# Designing a nanobody against FeoA

The target is the iron transporter FeoA from Endozoicomonas: MTVTLGDLQTGEKAQVSAFKKAGSAYRRKLLAMGLTPGTCFTVCRVAPLGDPIQLQVRGFQLSLRRHEAAAVEVTRL

The starting nanobody, numbered sequentially rather than by an antibody scheme: QLQLVESGGGLVQAGGSMRLSCAASRNIIDFVMGWHRQAPGKQRELVAKILDDITMYADSVKGRFTISRDNTKNTVYLQMNSLKVEDTAVYYCAAEDLRTGEQYWGQGTQVTVSS

Predicted structure:
């Protein structure tokens, strides 16, 4: 099952599992910003047009664009 | 090498606002830019960082602080609103080279929030 961060709605909790190979251009940037495999998060807000998406990770909040979120494979928790 | 120079710090009343600037000596497009702070007797902590349009904020400042960048001016900003006494610290601009992981730091600018 291939669920991405971009498929999630406000309030959902998930864990980063992998990055899509087709999205490798974003992988390095997302890793540098703290979205690593195993990271758990909650979707705090999805803007009205679906972009940007705000996440709560333990100790910090991350905001990213829909196309970046689409590159992050997740497991719903 | 990358040189970073902070400006805009000073004394501000609680509830007030302040904007910090960090001028870089060259193009910052391939760097993770950020702000850290160190209060007396505490360890330096991350406040915010930005890479392209991806932003990250510490929970203690979310909703009050905004990081932004202007790549044409090689400058990063930290807009600080609703300031609290606990925001008092030396604020450091930081850059991390995305390719090598090498880190660069400014000298810091003092922010003092009075009650």
């Amino acid at each position: 099952m291939t669920v991405t961060l971009g498929d999630l709605q406000t309030g959902e909790k998930a864990q980063v599992s992998a990055f899509k190979k087709a999205g490798s251009a974003y992988r390095r940037k997302l890793l540098a910003m703290g979205l690593t495999p195993g990271t758990c998060f909650t979707v705090c807000r999805v803007a009205p047009l679906g972009d940007p998406i705000q996440l709560q990770v333990r100790g910090f909040q991350l905001s990213l664009r829909r196309h970046e979120a689409a590159a992050v494979e997740v497991t719903r928790l | 090498q990358l040189q970073l120079v902070e400006s805009g710090g000073g004394l501000v009343q609680a509830g007030g606002s302040m904007r910090l600037s960090c001028a870089a000596s060259r193009n910052i497009i391939d760097f993770v830019m950020g702000w850290h702070r160190q209060a007396p007797g505490k360890q330096r902590e991350l406040v915010a960082k930005i890479l392209d349009d991806i932003t990250m904020y510490a929970d203690s400042v979310k909703g009050r602080f905004t990081i932004s960048r202007d790549n044409t001016k090689n400058t990063v900003y930290l807009q600080m609103n609703s300031l609290k006494v606990e925001d008092t610290a030396v604020y450091y601009c930081a850059a991390e080279d995305l390719r090598t992981g090498e880190q660069y730091w400014g000298q810091g600018t003092q922010v003092t929030v009075s009650s």

Every structure and binding effect here is a computational prediction, with no experimental measurement behind it.

## CDR2 and CDR3 against the target's helices

The first design makes the replacement D53E in the binder's CDR2, where the aspartate forms a salt bridge with target R65 but also sits near the negatively charged target E68. In terms of predicted binding, D53E makes the nanobody far superior to the starting sequence, and it becomes the incumbent, the best design so far.

E53 keeps the salt bridge without the close approach to E68, and binder L98 gains contact with target K29. The extra methylene probably lets the carboxylate escape repulsion.

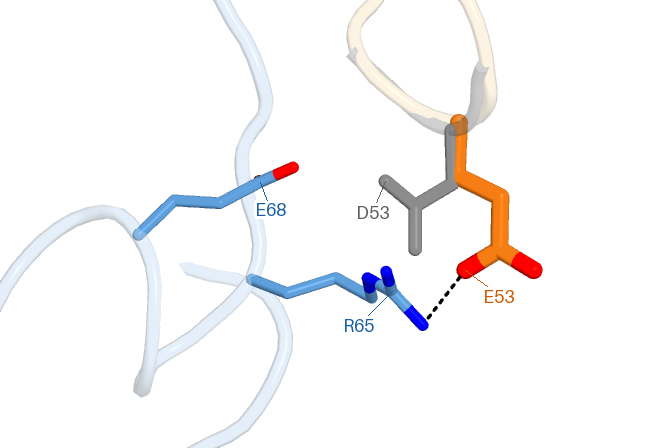
D53E beside target R65 and E68, with the old side chain gray, the new one orange and target residues blue. The close-ups each come from a single predicted structure, whose polar contacts are dashed; the text follows the consensus of the predictions, so the two can differ.

Next come L51F and L98F together. Binder L51 in CDR2 rests against target K29 and M33, while L98 in CDR3 lies against target R28 and K29. The sequence containing both is predicted to bind far more loosely, so the incumbent stays.

The complex cannot be modelled reliably, which leaves no new contacts to interpret. The rings may be hard to accommodate together near K29, but neither replacement can be blamed alone.

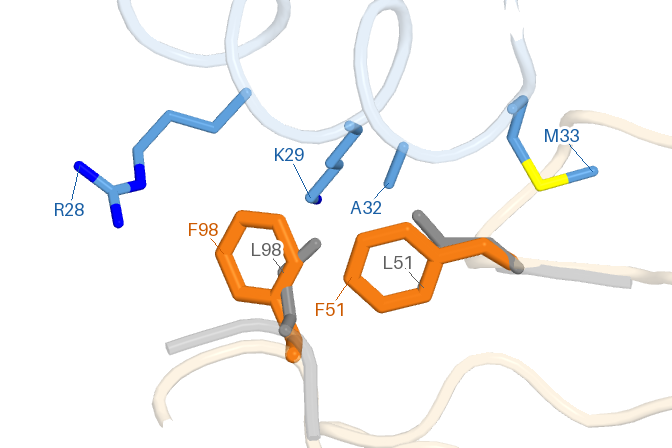
L51F and L98F with target R28, K29, A32 and M33.

The following design pairs M56L with D97H. Binder M56 in CDR2 covers a hydrophobic patch of target M33, F60 and L62, whereas D97 in CDR3 has no consistent partner. The modelled interaction benefits, and both replacements join D53E in the incumbent.

In this model L56 touches F60 and L62, H97 still has no lasting contact, and binder R99 comes near the similarly charged target R28. Leucine may fit the patch with less flexibility to lose than methionine, although an indirect effect of D97H is also possible.

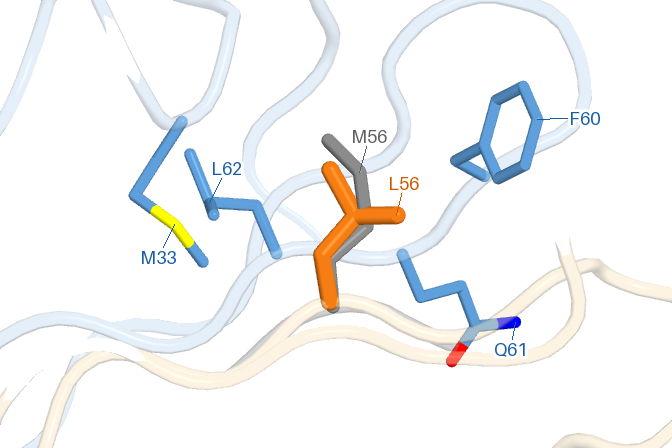
M56L with target M33, F60, Q61 and L62.

L51F now returns alongside I50E. Binder I50 only grazes target M33, while L51 contacts both K29 and M33. With these replacements, binding would probably be about the same, and neither is kept.

F51 holds on to K29 but loses M33. Binder I54 takes over from D52 in packing against K29, and D52 approaches target E68. Phenylalanine is therefore tolerable at 51 in this setting, which hints that the earlier loss involved L98F or that particular pairing.

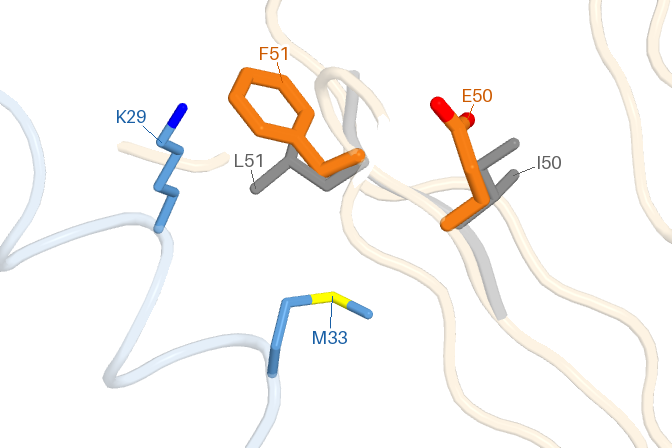
L51F and I50E with target K29 and M33.

R99K changes a CDR3 arginine that lies against target R28 despite their shared positive charge. Relative to the incumbent, the computed interaction is neither stronger nor weaker, so R99 stays. The lysine hardly reaches R28, and any relief from repulsion may be offset by lost packing.

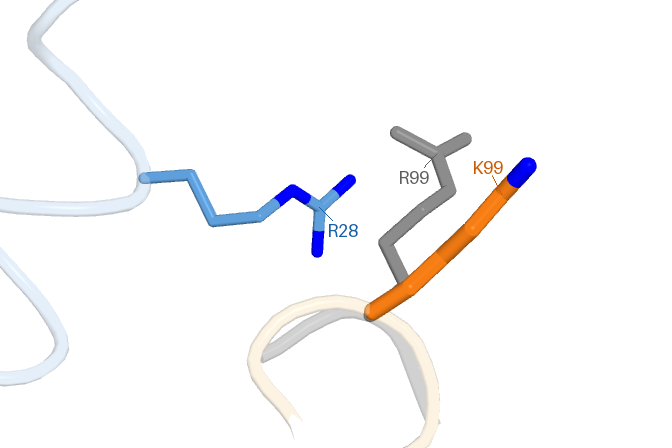
R99K beside target R28.

## The paired strands and nearby arginines

T55S and A58M both fall in the stretch of CDR2 that runs along a target strand. Binder T55 makes a main-chain hydrogen bond with target S63, and A58 sits against target F60. The pair presumably makes the binder far inferior to the incumbent, and it is dropped.

S55 retains the hydrogen bond and M58 still meets F60, so the contacts do not explain the loss. Serine favors strand geometry less than threonine does, and methionine might fit awkwardly, but this design cannot separate those possibilities.

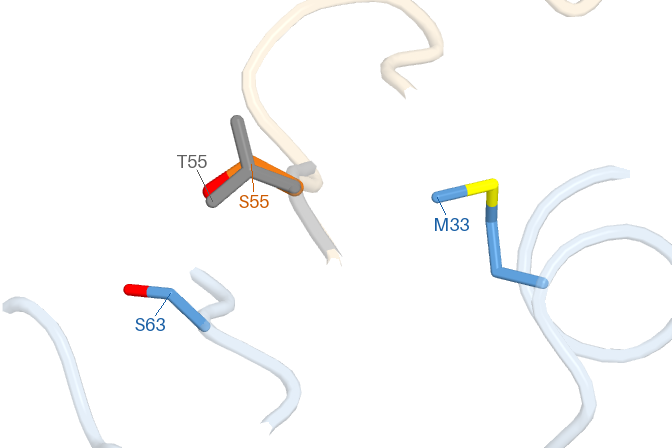
T55S with target M33 and S63.

Another design combines E53R, at the salt bridge to target R65, with R99I, at the contact with target R28. This sequence is predicted to bind with essentially unchanged tightness, and the incumbent stands.

R53 lies against R65, now with like charges facing, while I99 touches R28 without a charge conflict. Binder I54 gains contact with target K29 as L98 loses it, and binder D52 nears target E68. A penalty at 53 may cancel a benefit at 99. Alternatively, the salt bridge may matter less than being rid of the aspartate near E68.

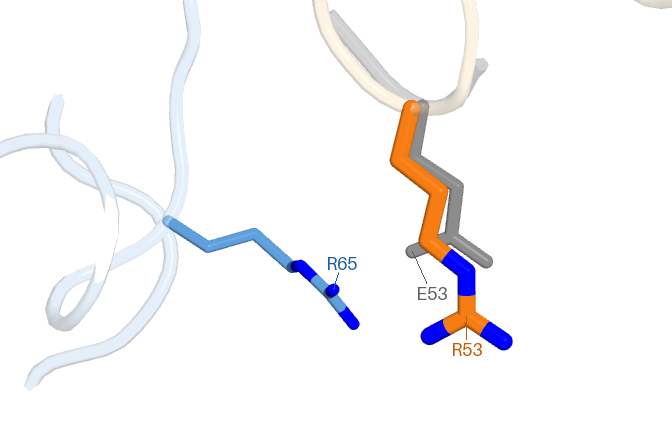
E53R beside target R65.

A58G, made alone, removes the methyl group that the binder sets against target F60. The predicted interaction suffers greatly, so alanine is retained.

Glycine only brushes target G59 and F60, and binder R99 is no longer close to the charge of target R28. The likely cost is lost packing on F60, together with a more flexible backbone between binder Y57 and D59, both of which hydrogen-bond to the target's main chain.

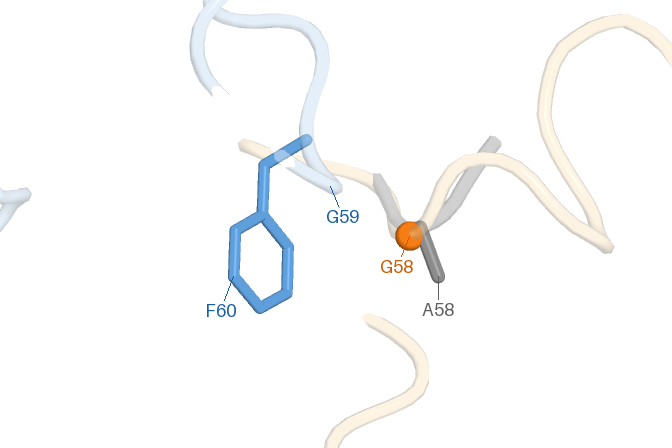
A58G with target G59 and F60.

## Between the target's helices and strand

I54M alters a CDR2 residue nestled among target M33, L62, L64 and E68. With this replacement, binding would probably be improved, and M54 is carried forward with E53, L56 and H97.

Methionine keeps M33, L64 and E68, and trades L62 for target K29. The close approach between binder R99 and target R28 also disappears. A longer, unbranched hydrophobic chain plausibly spans the space between helix and strand more comfortably than isoleucine.

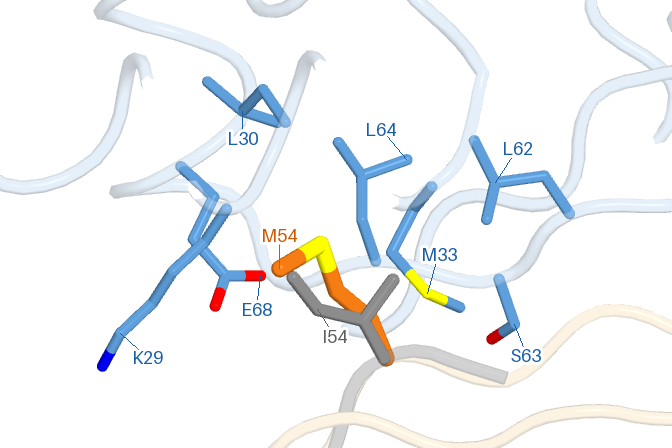
I54M among target K29, M33, L62, L64 and E68.

## CDR1 and the base of CDR3

F31Y in CDR1 and Q103W at the end of CDR3 replace binder residues that have no persistent contact with FeoA. Together they leave the modelled interaction about as strong as the incumbent's, and they are not adopted. Neither new side chain settles against the target, which probably explains why the added bulk does so little.

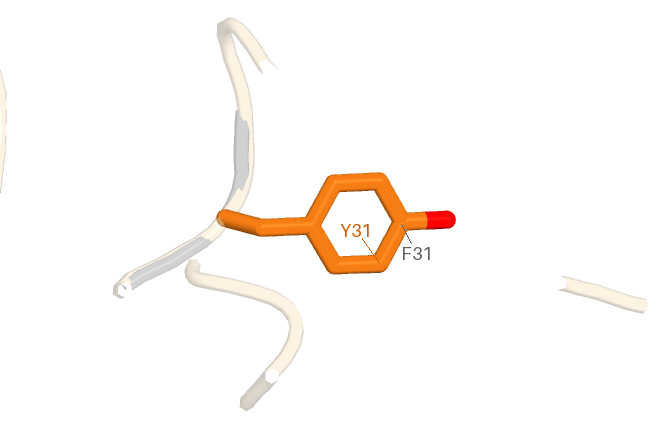
F31Y on the binder, with no target residue near enough to be drawn.

## The patch around target F60

L56N puts a polar amide where the binder's leucine, in the current incumbent, touches target M33, F60 and L62. For binding FeoA, this presumably makes the design inferior, and leucine stays.

N56 hydrogen-bonds to the backbone of M33 and still contacts F60. Binder K62 also gains a hydrogen bond to target Q56, and M54 reaches target L30. However, position 56 gives up its packing on M33 and L62, and binder L46 and A58 both lose F60. The new hydrogen bonds apparently cannot repay the loss of hydrophobic burial.

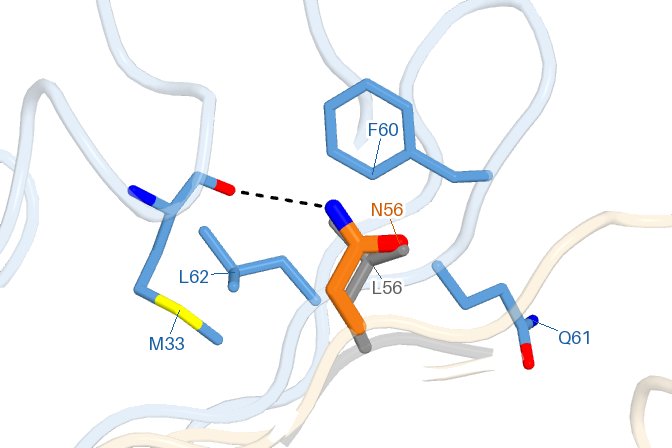
L56N with target M33, F60, Q61 and L62.

The next design changes the same leucine with L56F and adds L98W, where the binder meets target R28 and K29. The resulting sequence is expected to bind more loosely and is set aside.

W98 preserves the contacts with R28 and K29, but F56 touches only F60. Binder L46 and A58 again lose F60, although D59 gains a hydrogen bond to its backbone and K62 bonds to target Q56. The resemblance to L56N suggests that leucine's shape helps its neighbors close around F60, though L98W may share responsibility.

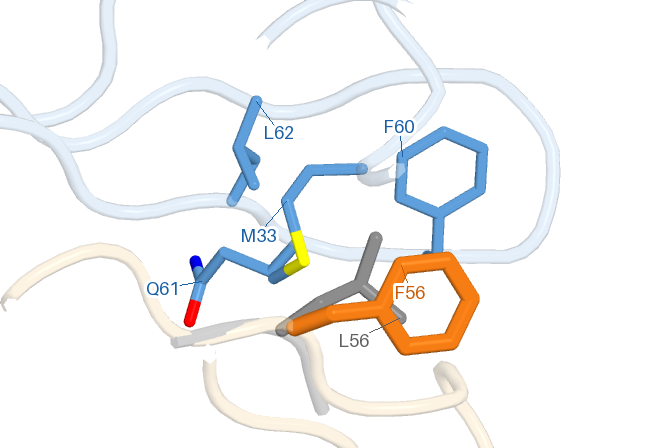
L56F with target M33, F60, Q61 and L62.

I50V and A58E change, respectively, a binder residue that skims target M33 and the alanine against target F60. The computed interaction is largely unaffected, so the incumbent remains.

V50 stays marginal and E58 maintains contact with F60. Elsewhere, binder R99 settles against target R28, while E53 loses its packing on target R65. Glutamate's methylenes may supply the surface that glycine lacks, so position 58 does not seem restricted to small residues, at least alongside V50.

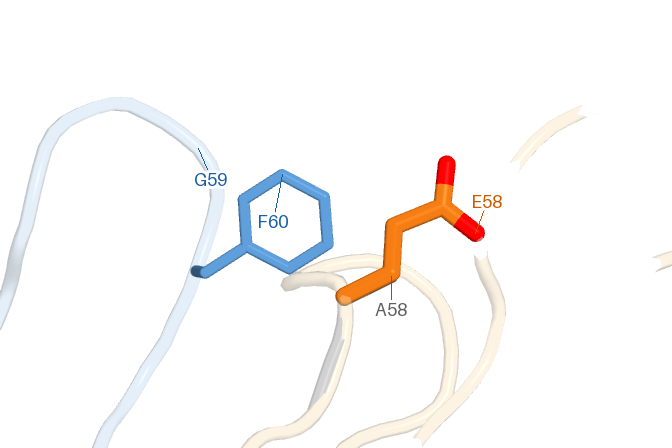
A58E with target G59 and F60.

## The helix face at target K29 and M33

L51V shortens the binder side chain that lies across target K29 and M33. Binding would probably be little changed, and the replacement is not kept. Valine reaches the same residues, while binder M54 shifts from K29 toward target L30 and L62. A smaller aliphatic group appears sufficient here.

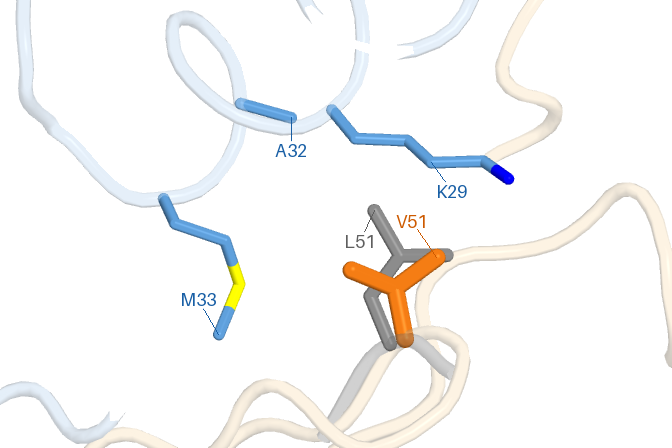
L51V with target K29, A32 and M33.

M54N exchanges the binder methionine contacting target K29, M33, L64 and E68 for a shorter, polar residue. Relative to the incumbent, it makes the predicted interaction weaker, so methionine remains.

N54 hydrogen-bonds to K29, E68 and the backbone of target S63, and still lies against K29 and M33. It no longer reaches L64, however, while binder L51 loses M33 and L98 loses K29. As at position 56, taking an amide out of water probably costs much of what its hydrogen bonds return, leaving the lost packing uncompensated.

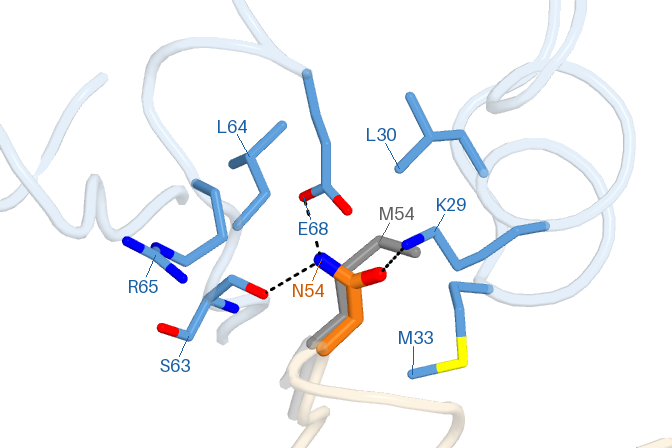
M54N among target K29, M33, S63, L64 and E68.

L51P places proline at the CDR2 position where leucine meets target K29 and M33. In terms of predicted binding, this makes the nanobody far inferior to the incumbent, and it is discarded.

P51 still touches both residues, and binder L98 swaps its packing on target R28 for a hydrogen bond from its backbone. Those changes hardly account for so large a loss. Since valine is tolerated, the likelier cause is proline's constrained backbone and missing amide hydrogen, which could strain CDR2.

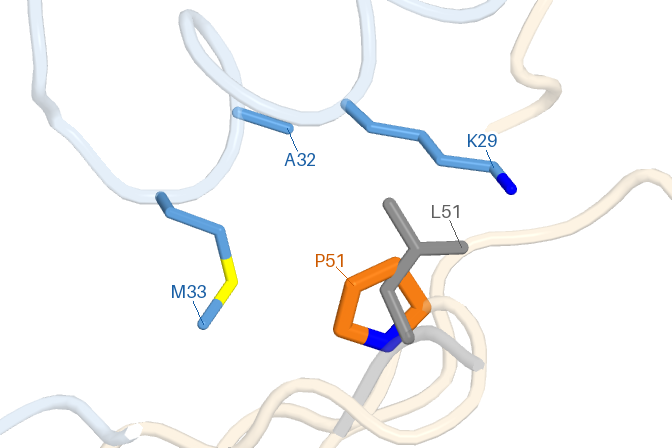
L51P with target K29, A32 and M33.

## The interface as a whole

The best design overall carries D53E, I54M, M56L and D97H. It is predicted to bind far better than the starting nanobody, and its interface is modelled with confidence.

Its sequence is: QLQLVESGGGLVQAGGSMRLSCAASRNIIDFVMGWHRQAPGKQRELVAKILDEMTLYADSVKGRFTISRDNTKNTVYLQMNSLKVEDTAVYYCAAEHLRTGEQYWGQGTQVTVSS

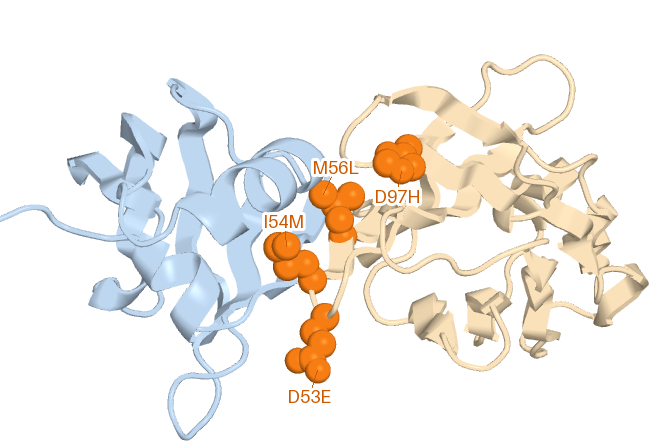
The whole final complex, with FeoA pale blue, the binder pale orange and the side chains that differ from the start as orange spheres.

The predictions favor a binder that pairs its backbone with FeoA's, joining binder T55, Y57 and D59 to target S63, Q61 and G59, respectively. Beside this pairing they favor nonaromatic hydrophobic side chains: methionine at 54 to reach target M33 and L64, leucine at 56 to cover target M33, F60 and L62, and leucine or valine at 51. Position 58 should offer a side chain to F60 alongside binder L46, and alanine is enough.

Around that core, glutamate is preferred to aspartate at 53, where it pairs with target R65 while avoiding E68. The model also keeps binder D52 salt-bridged to target K29, K49 bonded to the backbone of target A32, and L98 against target R28 and K29, though no design tests these individually.

The predictions argue against proline at 51, glycine at 58 and asparagine at 54 or 56, even where it adds hydrogen bonds. They also disfavor the pairs L51F with L98F, T55S with A58M, and L56F with L98W. Overall, they favor a well-ordered CDR2 backbone with close hydrophobic packing around target M33 and F60.